Our target is DNA topoisomerase III from Enterococcus faecium: MKAASEKQEAARHLGICPKCQEQEVLLYQKVAACTSEACDFKLWTTIAKKKLTATQLKEIIQNSRTSQPVKGLKGQKGSFEATIVLKEDFTTGFEFSEKKKTNFKKRTRRTTK

We start from this antibody Fv, numbered sequentially along each chain: VH: QVQLVQSGAEVKKPGSSVKVSCKASGGPLRIYNISWVRQAPGQGLEWMGWIIRRRGGINYAQKFQGRVIITADESSNTAYMELNSLKSEDTAVYYCAKVAVLFHKKSNEQFYIIIYIWGQGTMVTVSS VL: DIVLTQTPLSLPVSLGDQASISCRSSQSLLDSYGENWLHWYLQKPGQSPKLLIYKASILISGVPDRFSGSGSGTDFTLKISRVEAEDLGVYFCSQGYNPLSLTFGAGTKLELK

Every structure here, and every gain, loss or tie, is computed rather than measured.

## Step 1: CDR-H3

We begin with heavy-chain Leu102→Phe and Glu109→Asp, in sum a predicted neutral change. Leu102 rests against target Gln23, and the larger ring also reaches Ile16 and Glu24, to no evident benefit. Neither acid at 109 engages the target steadily. We keep the parent sequence, our best design so far.

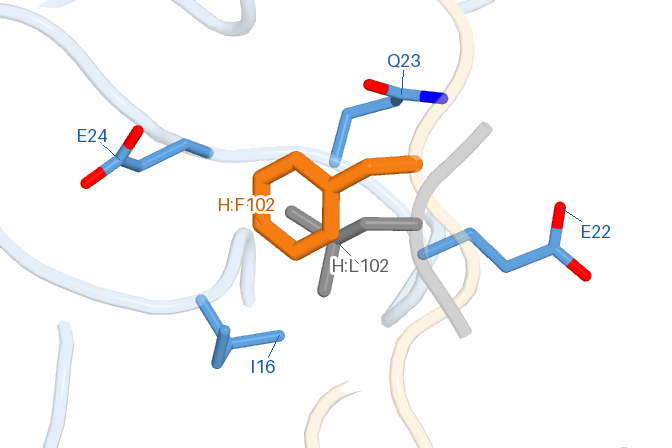
Heavy-chain Leu102→Phe, old side chain gray and new orange, with target Ile16, Glu22, Gln23 and Glu24 in blue. Dashes in these pictures mark polar contacts in a single prediction; only those that persist from model to model count as bonds in the text.

## Step 2: CDR-H3 and CDR-L2

Given heavy-chain Leu102→Val and light-chain Tyr54→Val, the antibody is predicted to bind far worse. Tyr54 hydrogen-bonds to target Glu24 and the Gly15 backbone, which valine's side chain cannot do. That may be the cause, but the mutations come together and the new pose is uncertain.

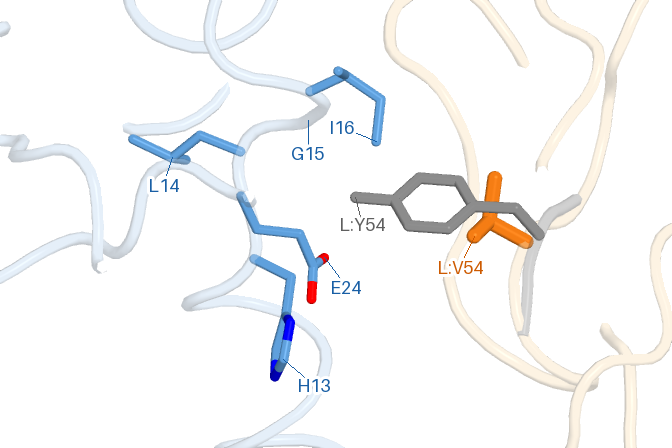
Light-chain Tyr54→Val, laid onto the earlier pose, with target His13, Gly15 and Glu24.

## Step 3: Both chains

Heavy-chain Gly27→Asn, Val101→Leu and Leu102→Phe with light-chain Ile60→Phe compute as unfavorable. In the parent sequence, Leu102 leans on target Gln23 while the others only graze the target. All grow larger, but without a reliable pose we cannot assign blame.

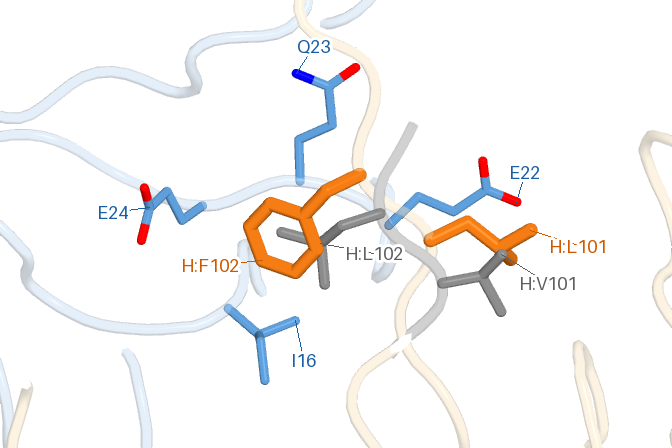
Heavy-chain Leu102→Phe and Val101→Leu with target Ile16, Glu22, Gln23 and Glu24.

## Step 4: Light-chain framework

For light-chain Leu59→Asn, the prediction is neutral, so the parent sequence stays. Both residues make a backbone hydrogen bond to target Lys58, which presumably depends little on the side chain.

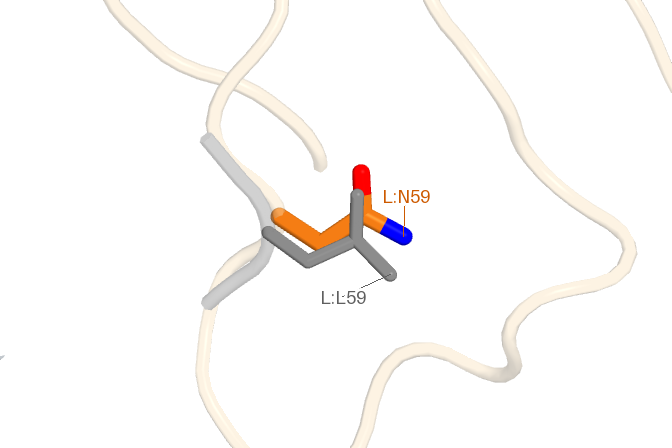
Light-chain Leu59→Asn, with no target residue close enough to draw.

## Step 5: Light-chain framework

With light-chain Ile60→Ser, we expect weaker binding. Ile60 only brushes target Gln62, and the variant cannot be placed reliably, so contacts leave this unexplained. Perhaps isoleucine supports the local fold.

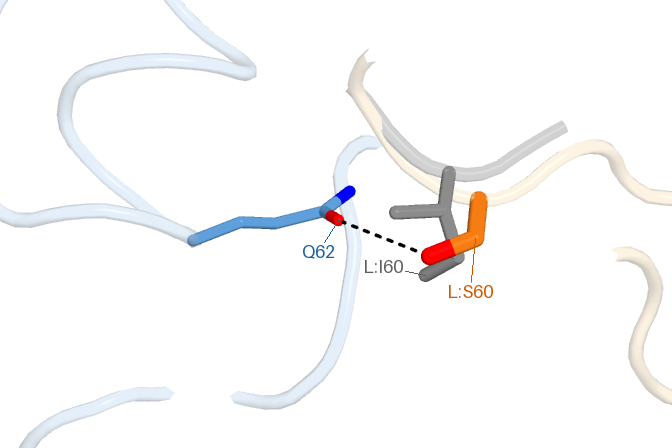
Light-chain Ile60→Ser beside target Gln62.

## Step 6: CDR-L2

Light-chain Lys55→Arg is modelled as unfavorable. Lysine forms a salt bridge with target Glu24; arginine keeps the charge but yields no dependable pose. Side-chain shape may matter here too.

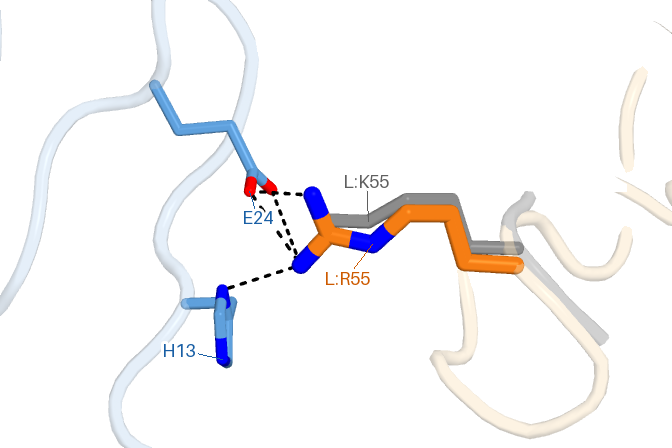
Light-chain Lys55→Arg with target His13 and Glu24.

## Step 7: CDR-L2

Light-chain Ser57→Arg is a predicted improvement. Serine hardly reaches target Ala10, whereas the longer arginine hydrogen-bonds to the backbone of target Glu6. This hold on the helix apparently outweighs a lost backbone bond from heavy-chain Phe103 to target Gln23. Arg57 joins the parent sequence.

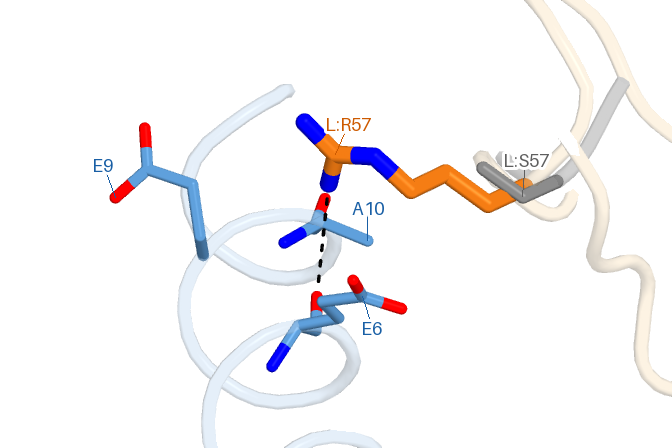
Light-chain Ser57→Arg with target Glu6, Glu9 and Ala10.

## Step 8: CDR-H1 and framework

Add heavy-chain Pro28→Phe and light-chain Ser61→Ala, and predicted binding improves. Phe28 keeps proline's contacts with target Gln21 and Phe90 and spreads across Ser64, Leu86, Lys87 and Glu88. Ala61 loses a hydrogen bond to target Asn63 but adds Glu59 to its packing against Lys58 and Gln62. Broader packing plausibly helps at either site, and both mutations go forward.

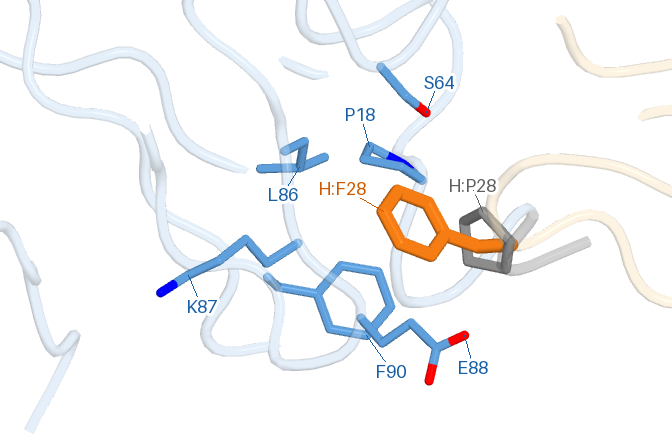
Heavy-chain Pro28→Phe with target Ser64, Leu86, Lys87, Glu88 and Phe90.

## Step 9: Light-chain framework

Light-chain Leu59→Asn, on this newer parent sequence, has essentially no computed effect and is left out. Its backbone bond to target Lys58 persists. Elsewhere, heavy-chain Ala100 settles against target Glu22 and light-chain Ile60 against target Gln62, without apparent benefit.

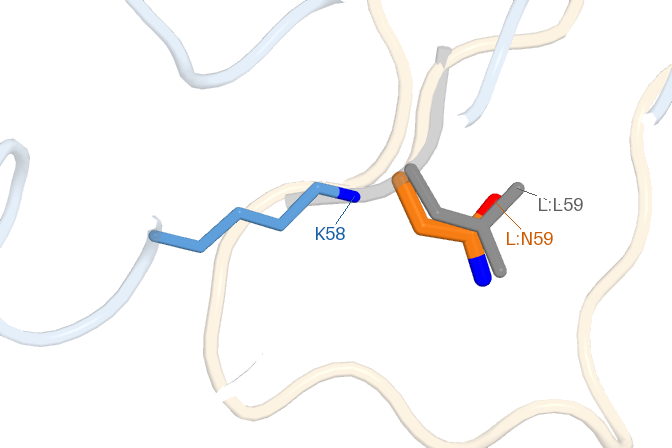
Light-chain Leu59→Asn beside target Lys58.

## Step 10: CDR-H1 and CDR-L2

Heavy-chain Leu29→Phe with light-chain Tyr54→Gly is a large predicted setback. Phe29 sits more snugly against target Gln21, but Gly54 makes no lasting contact. Losing tyrosine's bonds to target Gly15 and Glu24 seems the likelier cause.

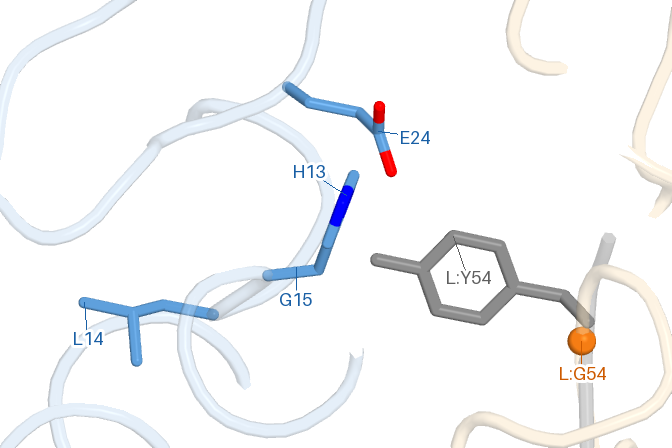
Light-chain Tyr54→Gly with target His13, Leu14, Gly15 and Glu24.

## Step 11: CDR-H1 and CDR-L2

If we introduce heavy-chain Asn33→Phe and light-chain Ile58→Leu, binding is expected to weaken. Position 33 still only skims the target, and Leu58 still lies against target Ala10 and His13. Other contacts rearrange: heavy-chain Leu102 and Phe103 gain packing, while heavy-chain Phe28 loses its bond to target Gln21 and its contact with Leu86. The cost may be indirect.

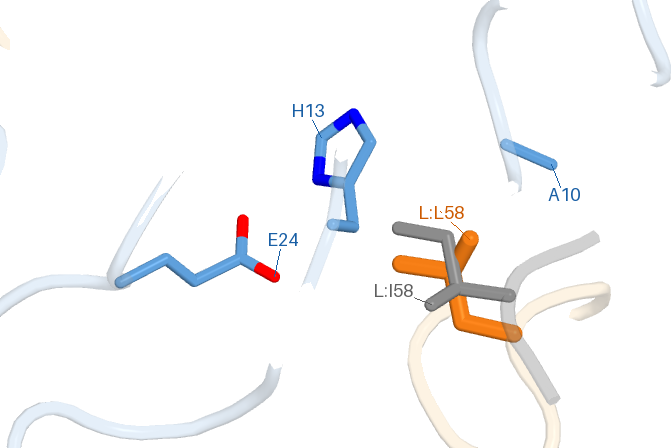
Light-chain Ile58→Leu with target Ala10, His13 and Glu24.

## Step 12: CDR-H1 and CDR-L2

Heavy-chain Phe28→Tyr with light-chain Tyr54→Phe computes as unfavorable. Tyr28 gains a hydrogen bond to target Ser64 but leaves Lys87 and Glu88. Phe54 rests on target Gly15 but, lacking the hydroxyl, bonds to neither Gly15 nor Glu24. The ring alone seems insufficient, though either mutation could contribute.

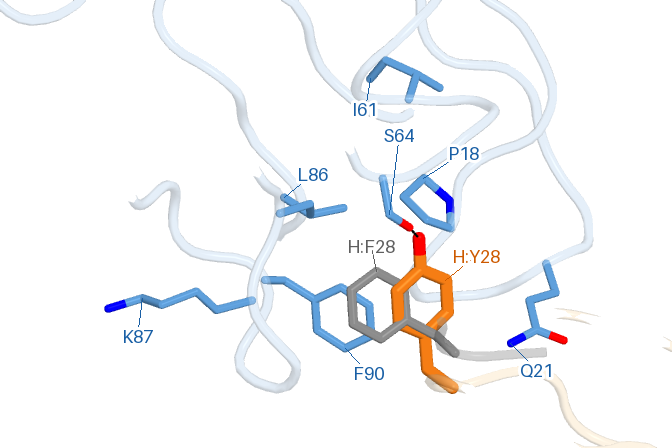
Heavy-chain Phe28→Tyr with target Pro18, Gln21, Ser64, Leu86 and Phe90.

## Step 13: CDR-H3

Heavy-chain Glu109→Asp and Tyr116→Gln add up to a predicted improvement, and both enter the parent sequence. Position 109 still lacks a stable contact, and Gln116 largely gives up tyrosine's packing against target Ile16. Meanwhile, heavy-chain Phe103 gains packing and a backbone-to-backbone hydrogen bond with target Glu22, although heavy-chain Phe28 loses contacts with target Gln21 and Phe90. CDR-H3 may be seating itself better.

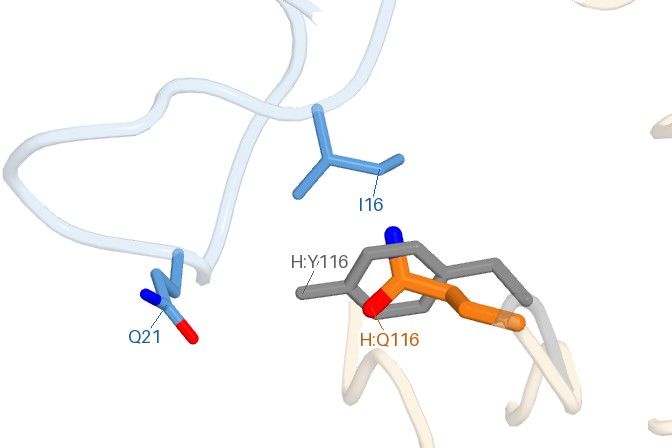
Heavy-chain Tyr116→Gln with target Ile16 and Gln21.

## Step 14: Both chains

Given heavy-chain Arg53→Thr and Val101→Ala plus light-chain Leu59→Asn and Leu100→Asn, the antibody is predicted to bind better, and we keep all four. The contacts do not tell us why. Thr53 and Asn100, like their predecessors, have no consistent target partner. Ala101 still grazes target Gln21 and Glu22, and Asn59 retains the backbone bond to target Lys58.

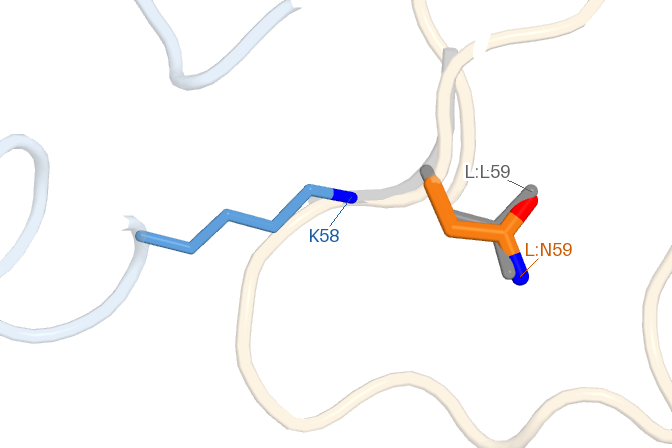
Light-chain Leu59→Asn near target Lys58.

## Step 15: CDR-H3

Heavy-chain His104→Arg has no appreciable predicted effect, so the parent sequence stands. Neither side chain holds on to the target, so the added charge presumably finds no partner.

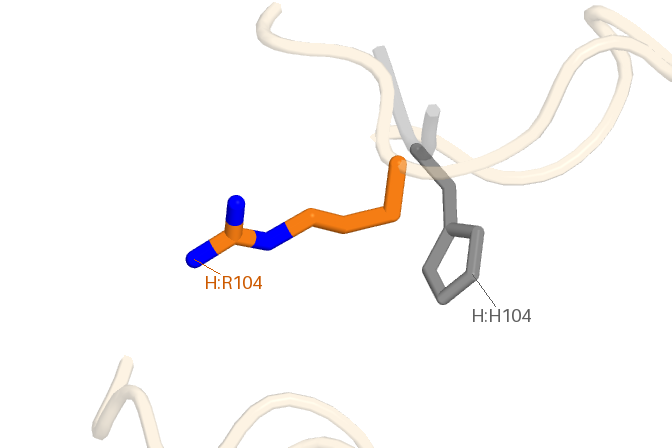
Heavy-chain His104→Arg, with no target residue near enough to show.

## Step 16: CDR-L2

Light-chain Tyr54→Val, now alone, is a large computed setback. The hydrogen bonds to target Gly15 and Glu24 give way to packing against His13, and the pose shifts. Heavy-chain Arg55 gains a salt bridge to target Glu22, but light-chain Arg57 loses the one it has by now formed with target Glu6. This suggests that tyrosine anchors the antibody's orientation.

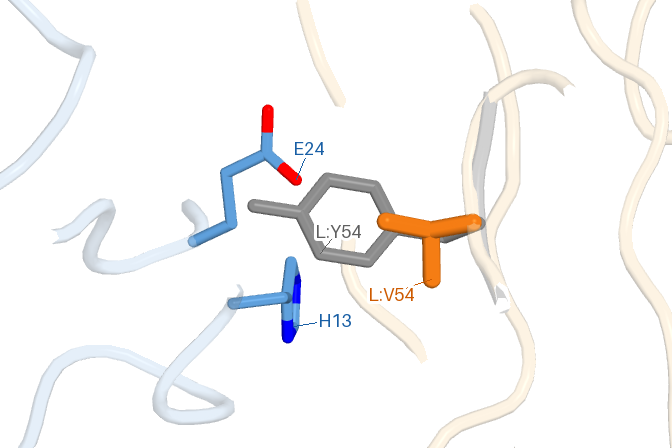
Light-chain Tyr54→Val, the old binder laid onto the new pose, with target His13 and Glu24.

## Step 17: CDR-L2 and framework

With light-chain Tyr54→Arg and Ile60→Ser, we expect far weaker binding. Arg54 trades tyrosine's hydrogen bonds for a salt bridge to target Glu24, while position 60 still only brushes target Gln62. Light-chain Arg57, Asn59 and Ala61 lose contacts with target Glu6, Lys58 and Glu59, respectively. Charge seems a poor substitute for tyrosine, although Ser60, unfavorable alone, may share the blame.

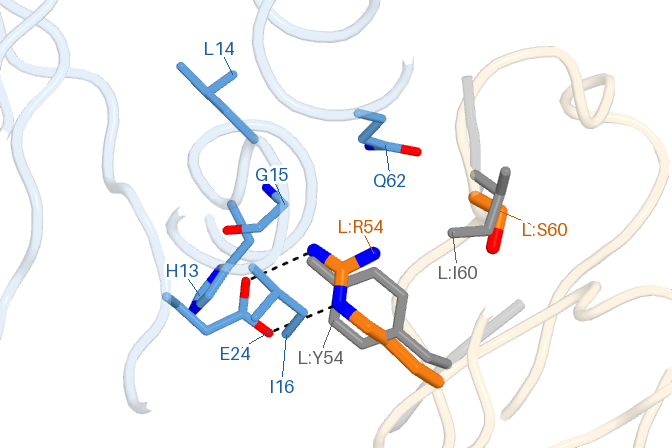
Light-chain Tyr54→Arg and Ile60→Ser with target Gly15, Glu24 and Gln62.

The best design is therefore the one from step 14, predicted to be far better than the start, with a confidently modelled interface. It carries heavy-chain Pro28→Phe, Arg53→Thr, Val101→Ala, Glu109→Asp and Tyr116→Gln, and light-chain Ser57→Arg, Leu59→Asn, Ser61→Ala and Leu100→Asn.

Here is its sequence: VH: QVQLVQSGAEVKKPGSSVKVSCKASGGFLRIYNISWVRQAPGQGLEWMGWIITRRGGINYAQKFQGRVIITADESSNTAYMELNSLKSEDTAVYYCAKVAALFHKKSNDQFYIIIQIWGQGTMVTVSS VL: DIVLTQTPLSLPVSLGDQASISCRSSQSLLDSYGENWLHWYLQKPGQSPKLLIYKARINIAGVPDRFSGSGSGTDFTLKISRVEAEDLGVYFCSQGYNPNSLTFGAGTKLELK

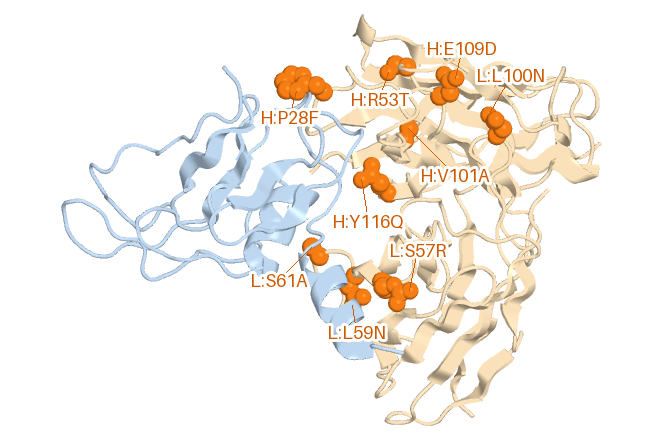
The whole final complex, target pale blue and binder pale orange, with side chains that differ from the start as orange spheres.

So what does this target want? On the light chain, the predictions favor tyrosine at 54, bonding to target Gly15 and Glu24, lysine at 55 for that same glutamate, and arginine at 57 to reach target Glu6. They also favor keeping Ile58, against target Ala10 and His13, and Ile60. Position 59 bonds through its backbone and accepts leucine or asparagine, while a small residue at 61 fits the target helix around Gln62.

On the heavy chain, the favored design grips the target's Gln21 to Gln23 loop through positively charged Arg54 and Lys98 and hydrophobic Leu102 and Phe103, with Ala100 against target Ile16. Heavy-chain Phe28 and Gln116 are favored too, though each only in combination with another mutation.

Above all, the predictions argue against replacing light-chain Tyr54, and after that against light-chain Lys55→Arg and Ile60→Ser. Extra contacts alone do not guarantee better predicted binding.